# Side-chain swaps in a minibinder against a DUF1476 protein

The target is a DUF1476 domain-containing protein from Bradyrhizobium sp., and the sequence used may be just one domain of it.

Target sequence: MRDRAERYADNKARRHGTMTTLDKRENAFEAEFAHQEELKFRARERAVRNLAIWAAGRLGKAGDALDAYARDVVDADITSPAIDATIKRVAEVLAPHGIGEKEIRRMMDRLMSAADLELRSPGQPSS

Starting minibinder, 77 residues: SAEELRERLAEALELAAEAELSEEQEEYIQLYANAFNKALEEYIANGGSRGIFGFALRNVFQIKEIVEEADEEAAAQ

The predicted pose of the binder on its target:
Amino acid sequence: MRDRAERYADNKARRHGTMTTLDKRENAFEAEFAHQEELKFRARERAVRNLAIWAAGRLGKAGDALDAYARDVVDADITSPAIDATIKRVAEVLAPHGIGEKEIRRMMDRLMSAADLELRSPGQPSS
Amino acid sequence: SAEELRERLAEALELAAEAELSEEQEEYIQLYANAFNKALEEYIANGGSRGIFGFALRNVFQIKEIVEEADEEAAAQ
Repeated sequence: MRDRAERYADNKARRHGTMTTLDKRENAFEAEFAHQEELKFRARERAVRNLAIWAAGRLGKAGDALDAYARDVVDADITSPAIDATIKRVAEVLAPHGIGEKEIRRMMDRLMSAADLELRSPGQPSS
Repeated sequence: SAEELRERLAEALELAAEAELSEEQEEYIQLYANAFNKALEEYIANGGSRGIFGFALRNVFQIKEIVEEADEEAAAQ
């Protein structure tokens, strides 16, 4: 009895071995799905980077120290399943400066919206 | 590394194989696996970019979330 991983592989191989009009539409849908997921990832990456730059400024960091902090925050976020870990990480360092999780989440929401707009402008079809 | 990314996808797909998945959940897992494979090809071709690694890994996270949702639904039955 085959397991589910082998069944997934069999189904994918069957689809790739036959190119019909339906297969072409499925490939286009799969490509668009992957493209939209990449845009979501890039928007999150940009927003997290800008959040880290903002936070670094509140910590008094500049130049190389600011860049290093921003890189560290982005690298940690890339391996995090959810944004909440990143927001809490930034909140821990900003708490002594009187900036709490609610303000950080509000800033992140603004940065996500800005990143979505920026990525949609240069070549993304839009509504 | 590419080996690490392949291991993470394989683990997620093994979890999916043991879960009670709806047809829609199976379709989305396939979509995320396809996106992962595209990202892995780009990762190898571009010398291991951190951003491409992160995007590939994000798709694995999405697969694991679907499996967790399916397990919660099964437990609720």

The site is largely helical and mixes aromatic and acidic side chains. Binder helix 2 lies along target F29, E30, F33, A34 and E37. Binder helix 3 meets target E37, E38, F41 and the stretch from D75 to P81, and the starting binder also reaches target R4.

All structures and effects on binding here are computed, not measured, and may be mistaken. Each variant carries one or more swaps in the binder and is compared with the current lead, initially the starting design.

## G54->K, F55->N, R58->W

The variant with G54->K, F55->N and R58->W is predicted to bind more weakly. Binder F55 rests against target E37, E38 and F41, whereas asparagine there makes no lasting contact. In a different pose, binder K54 reaches target E37 and binder W58 lies against target F41 and R44. These gains may not repay the lost ring, though the swaps cannot be separated.

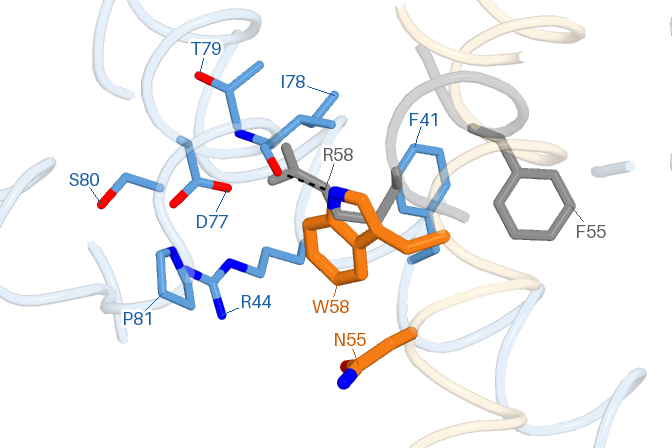
Binder swaps R58->W and F55->N near target F41, R44 and D77 to P81, with old side chains gray, new ones orange and target residues blue. Only one of the repeated predictions is pictured each time, with dashes for its possible hydrogen bonds; a bond that most other predictions lack is treated as absent in the text.

## L31->K, Y32->E, F55->W

Together, L31->K, Y32->E and F55->W are predicted to impair binding severely, and the model cannot place the binder reliably. In the current lead, binder L31 and Y32 both lean on target F33. Charged replacements probably suit that aromatic surface poorly, and binder E32 could also repel target E37.

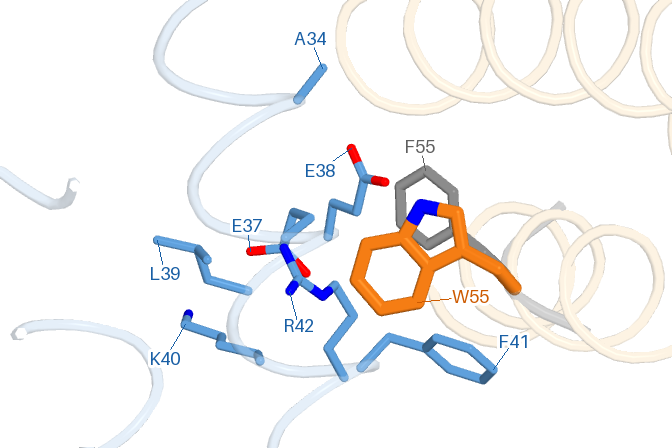
F55->W near target E37, E38 and F41, with the variant overlaid on the earlier pose.

## A17->R, L21->S, E26->P, E65->I

With A17->R, L21->S, E26->P and E65->I, the binder is far less likely to bind, by the model. Its position is uncertain, so only the old contacts offer clues. Binder A17 touches target R4 and binder E26 forms a salt bridge with it. The swaps put a positive charge near that arginine and remove its acidic partner, while proline may disturb helix 2.

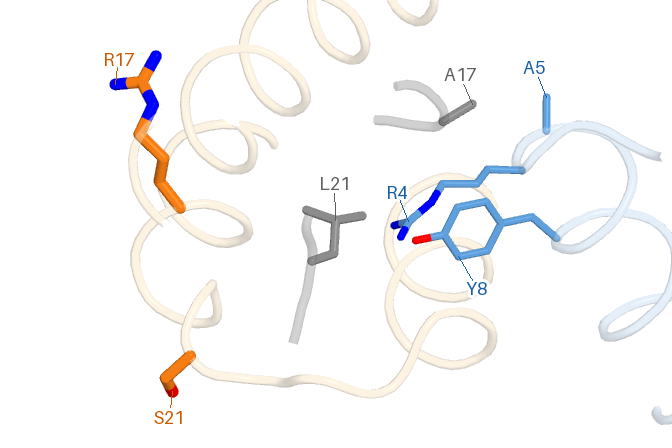
A17->R and L21->S near target R4, A5 and Y8, overlaid on the earlier pose.

## A19->M, L57->G, R58->K, E65->P

A19->M, L57->G, R58->K and E65->P make a much poorer predicted binder, with no dependable docking arrangement. Glycine removes the side chain that binder L57 sets against target T79, and lysine may not reproduce the hydrogen bond from binder R58 to the backbone of target S80. Glycine and proline both tend to destabilize helices, so helix 3 itself may suffer.

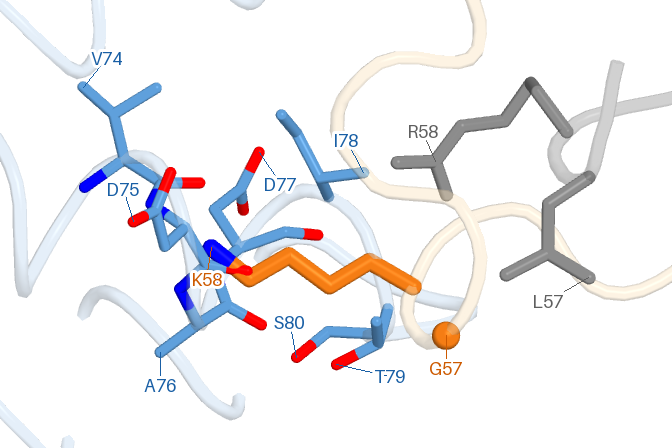
R58->K and L57->G near target V74 to S80, overlaid on the earlier pose.

## E26->W, N34->F, N37->E, E65->M

The combination of E26->W, N34->F, N37->E and E65->M is predicted to impair binding. The salt bridge from binder E26 to target R4 disappears, as does the hydrogen bond from binder N34 to target E30. The binder takes a different pose, in which its M65 meets target F41, E45 and I78 but the other new side chains find no regular partner.

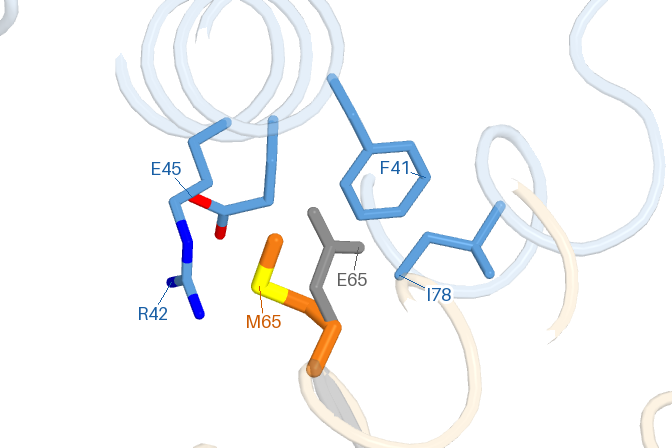
E65->M near target F41, R42, E45 and I78, with the old binder overlaid on the new pose.

## L57->W

L57->W alone is predicted to weaken binding. Tryptophan sits against target T79 just as leucine does, so its bulk brings no new partner. Binder E42 also moves away from the like-charged target E38, which ought to help, so the contacts do not explain the decline.

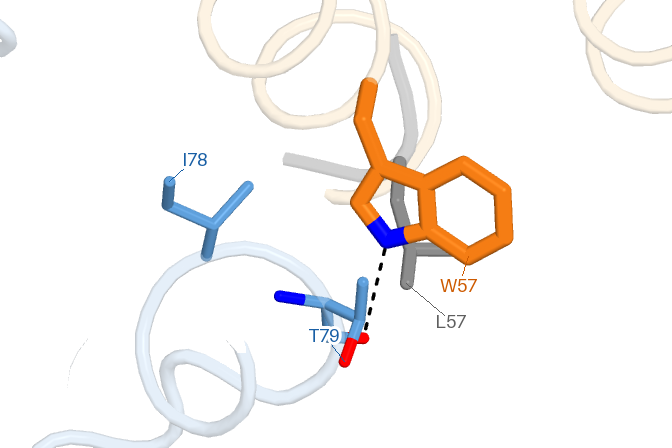
L57->W beside target I78 and T79.

## I29->S, Y32->F, F55->Y

I29->S, Y32->F and F55->Y yield a variant predicted to bind far more weakly, and its placement is unresolved. The aromatic swaps remove a hydroxyl from binder position 32 and add one at 55, both beside target E37. Binder I29 only grazes target Y8, though serine might weaken the binder's own fold. The old contacts give no clear cause for so large a drop.

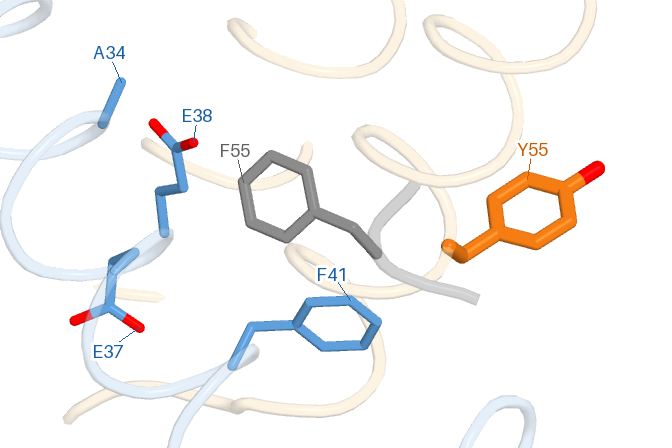
F55->Y beside target A34, E37, E38 and F41.

## L21->Q, E26->Y, Y32->W, G54->L

By the model, L21->Q, E26->Y, Y32->W and G54->L leave the binder much less likely to bind, and no trustworthy complex emerges. Tyrosine cannot keep the salt bridge from binder E26 to target R4. The larger residues at binder 32, facing target F33 and E37, and at binder 54, near target F41 and I78, may also crowd the interface.

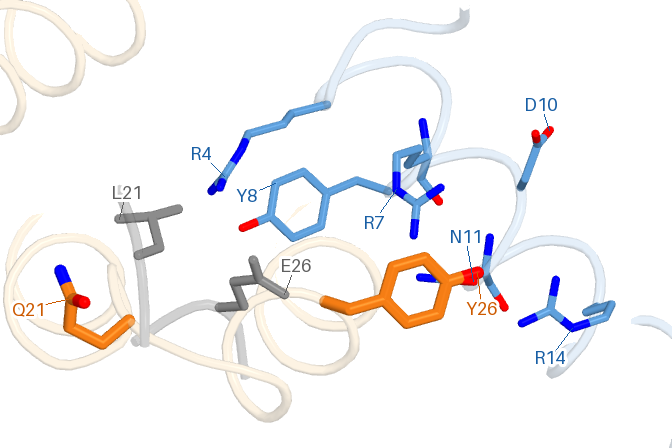
E26->Y and L21->Q near target R4, R7 and Y8, overlaid on the earlier pose.

## N34->Y

N34->Y alone is predicted to improve binding, and this variant becomes the current lead. Binder N34 offers a hydrogen bond to target E30, whereas tyrosine lies across target E30, A31 and A34. Alanines leave room on a helix surface for a flat ring, and covering them is plausibly worth more than an exposed hydrogen bond that competes with water.

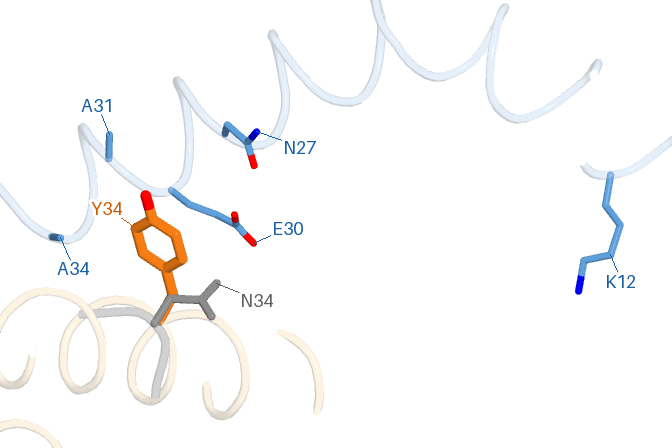
N34->Y beside target N27, E30, A31 and A34.

## G54->Y

G54->Y gives a poorer predicted binder. Binder G54 just brushes target F41 and I78, while tyrosine presses against target I78 and T79. The pose shifts, binder L57 loses target T79, and binder F61 loses target T79 and S80. The ring seems to gain its contacts by displacing its neighbors, which suggests there is little room here.

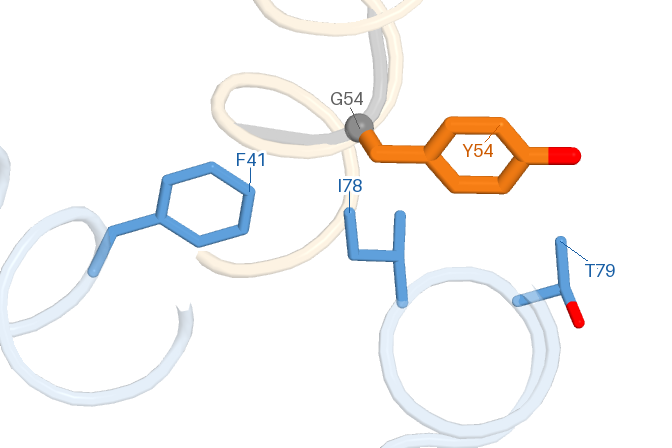
G54->Y near target F41, I78 and T79, with the old binder overlaid on the new pose.

## S1->G, E23->P, G51->L, N59->M

The variant carrying S1->G, E23->P, G51->L and N59->M is predicted to bind more tightly, and all four swaps enter the current lead. Binder G51 scarcely reaches target F41, but leucine nestles against target F41 and I78, a natural hydrophobic match. Binder M59 turns a glancing contact with target E37 into a fuller one, and binder R58 gains a salt bridge to target E45. Binder positions 1 and 23 stay off the interface, so the new packing is the likelier cause, although no swap is isolated.

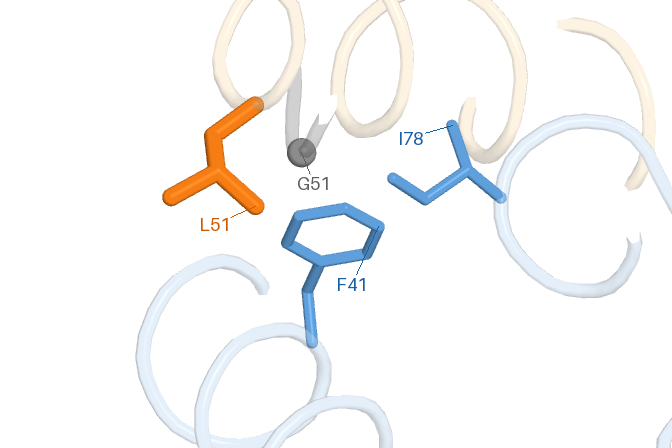
G51->L beside target F41 and I78.

## E27->K, S49->D, R58->N

E27->K, S49->D and R58->N together give a better predicted binder, which takes over as the current lead. Binder R58 has salt bridges to target E45 and D77 but also sits close to the positive target R44. Asparagine gives up both the bridges and the repulsion while keeping contact with target F41. The pose shifts, and binder L51 now reaches target E45.

Relief of charge repulsion may contribute. Binder K27 and D49 make no persistent target contact, but they could act through the fold, so the credit stays with the group.

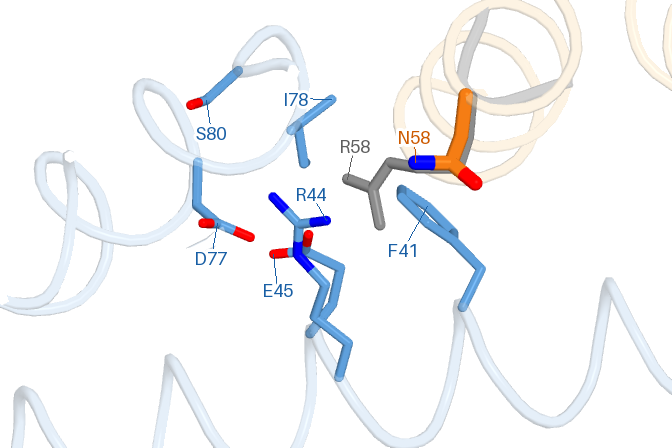
R58->N near target F41, R44, E45 and D77.

## Y34->W, E42->P, G54->L, L57->F

Y34->W, E42->P, G54->L and L57->F are predicted to impair binding greatly. Locally the swaps look useful: binder W34 adds target N27 to tyrosine's partners, binder L54 meets target F41 and I78, and binder F57 keeps target T79. However, the pose shifts, binder F61 loses target S80, and binder R50 loses its hydrogen bond to the backbone of target D75 while approaching the like-charged target R71. Bulk at binder 54 may again be responsible, or proline may distort helix 2 even as it removes a charge near target E38.

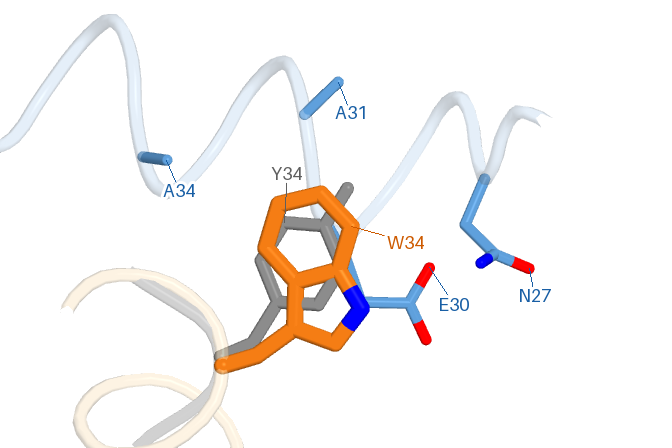
Y34->W beside target N27, E30, A31 and A34, with the old binder overlaid on the new pose.

## Y34->E, I44->K, F55->Y

With Y34->E, I44->K and F55->Y, the model rates binding as less likely. Glutamate replaces the ring's packing at binder 34 with a negative charge beside target E30, a plausible penalty. Binder Y55 keeps phenylalanine's partners and adds a hydrogen bond to the backbone of target A34, while binder K44 stays off the target. The pose shifts, and helix 3 loses its backbone hydrogen bond to target D75 and some packing with target F41 and T79.

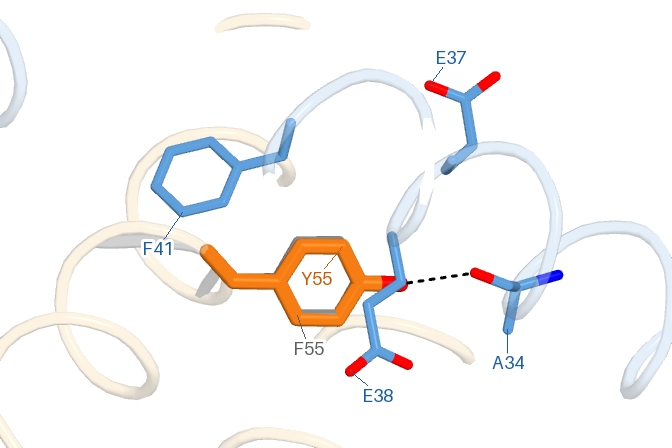
F55->Y near target A34, E37, E38 and F41, with the old binder overlaid on the new pose.

## F55->R

On its own, F55->R is predicted to weaken binding. Arginine forms a salt bridge with target E38 and still touches target F41, but gives up target E37. Binder R50 also loses its hydrogen bond to the backbone of target D75, binder L51 loses target F41, and binder L57 loses target T79. Despite the acidic surroundings, phenylalanine's shape seems to seat helix 3 better than a complementary charge does.

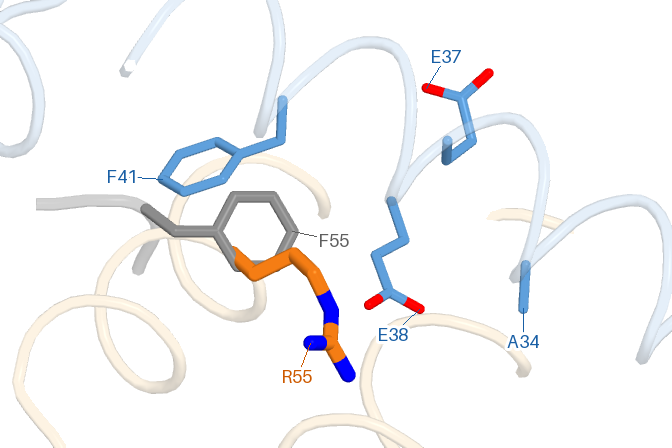
F55->R beside target A34, E37, E38 and F41.

## L51->A

The L51->A variant is a poorer predicted binder. Leucine lies against target F41 and E45, while alanine only skims target F41, and binder R50 loses its hydrogen bond to the backbone of target D75. New contacts with target A5, K12 and H16 do not make up the difference. This single swap supports a role for leucine in the earlier gain that included G51->L.

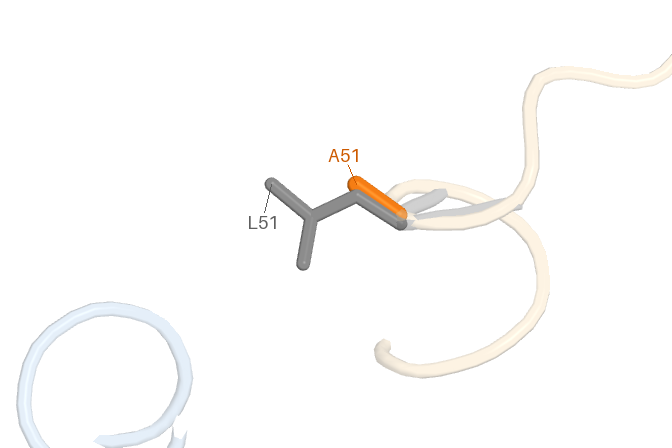
L51->A, with no target residue close enough to be drawn.

## F61->V

F61->V alone is predicted to impair binding sharply. The ring of binder F61 spans target T79, S80 and P81, but valine reaches only P81. The hydrogen bond from binder R50 to the backbone of target D75 goes too. Hydrophobicity alone is apparently insufficient here, and the ring's reach probably secures helix 3 against this target loop.

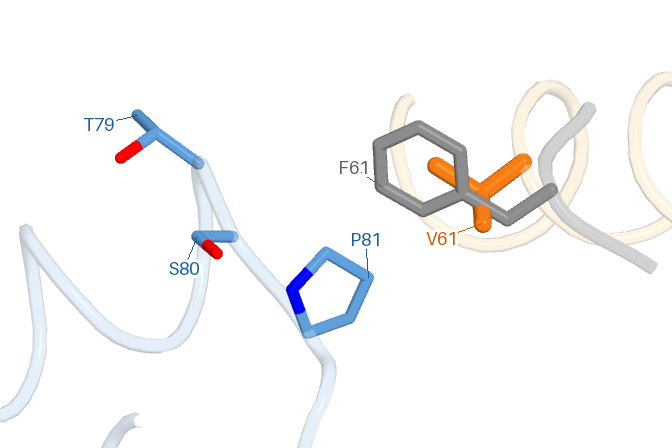
F61->V beside target T79, S80 and P81.

## Y34->D, F53->Y, F55->Y

Combining Y34->D, F53->Y and F55->Y produces a far poorer predicted binder. Aspartate at binder 34 abandons target E30, A31 and A34. Binder position 53 remains peripheral, and binder Y55 keeps the same partners as phenylalanine, but binder L51 loses target F41 and the backbone hydrogen bond to target D75 disappears. Losing the ring at binder 34 is a likely cause, though the added hydroxyls may share the blame.

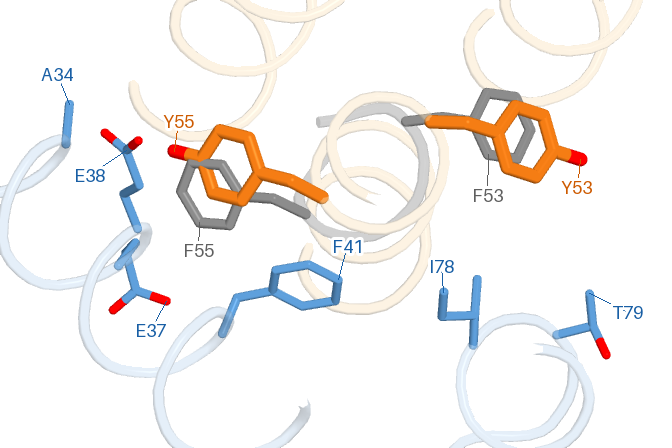
F55->Y and F53->Y near target E37, E38, F41, I78 and T79.

## I29->V, Y34->F, N37->R

I29->V, Y34->F and N37->R leave predicted binding about the same, so the current lead is retained. Binder F34 covers target E30, A31 and A34 as tyrosine does, and binder V29 and R37 have no regular target partners. This suggests that the ring matters more than its hydroxyl. Phenylalanine makes no such contacts in the earlier N34->F variant, whose other swaps and different pose may account for the contrast.

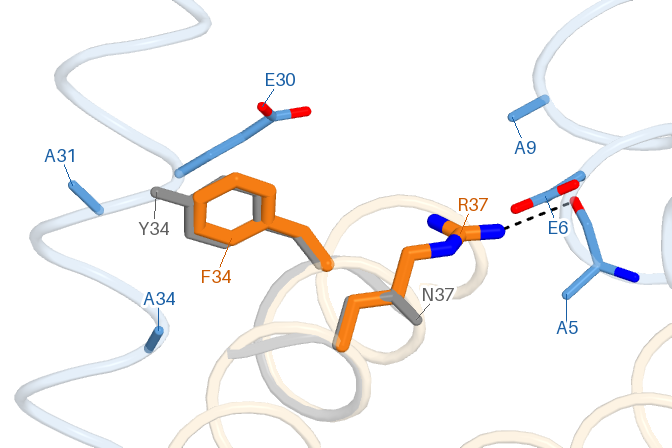
Y34->F and N37->R near target A5, E6, A9, E30, A31 and A34, with the old binder overlaid on the new pose.

## The resulting design

The best design carries S1->G, E23->P, E27->K, N34->Y, S49->D, G51->L, R58->N and N59->M. It is a far better predicted binder than the start, and its interface is modelled with confidence.

Final sequence: GAEELRERLAEALELAAEAELSPEQEKYIQLYAYAFNKALEEYIANGGDRLIFGFALNMVFQIKEIVEEADEEAAAQ

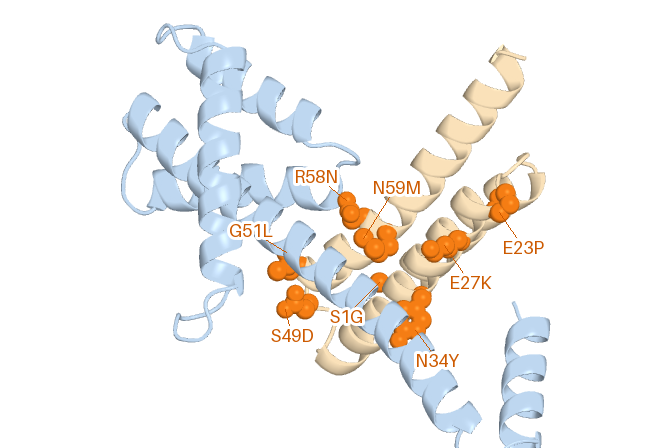
The whole final complex, with the target pale blue, the binder pale orange and side chains that differ from the start as orange spheres.

## What this target wants from a binder

The predictions favor broad packing by two helices. On binder helix 2, they favor tyrosine, or probably phenylalanine, at 34 to cover target E30, A31 and A34. Binder Y28, L31 and Y32 gather around target F33, although none is tested alone.

On binder helix 3, single swaps support leucine at 51 and phenylalanine at 55 against target F41, leucine at 57 against target T79, and especially phenylalanine at 61 across target T79 to P81. Binder R50 pairs with target D75. Neutral N58 beside target F41 and M59 against target E37 are favored only as parts of groups.

The predictions argue against enlarging binder G54, shrinking L51 or F61, or trading F55 for a salt bridge. Acids at binder 34 and charges at 31 and 32 also fare badly, though only in combinations. A new contact seems worth having only if the rest of the interface stays well seated.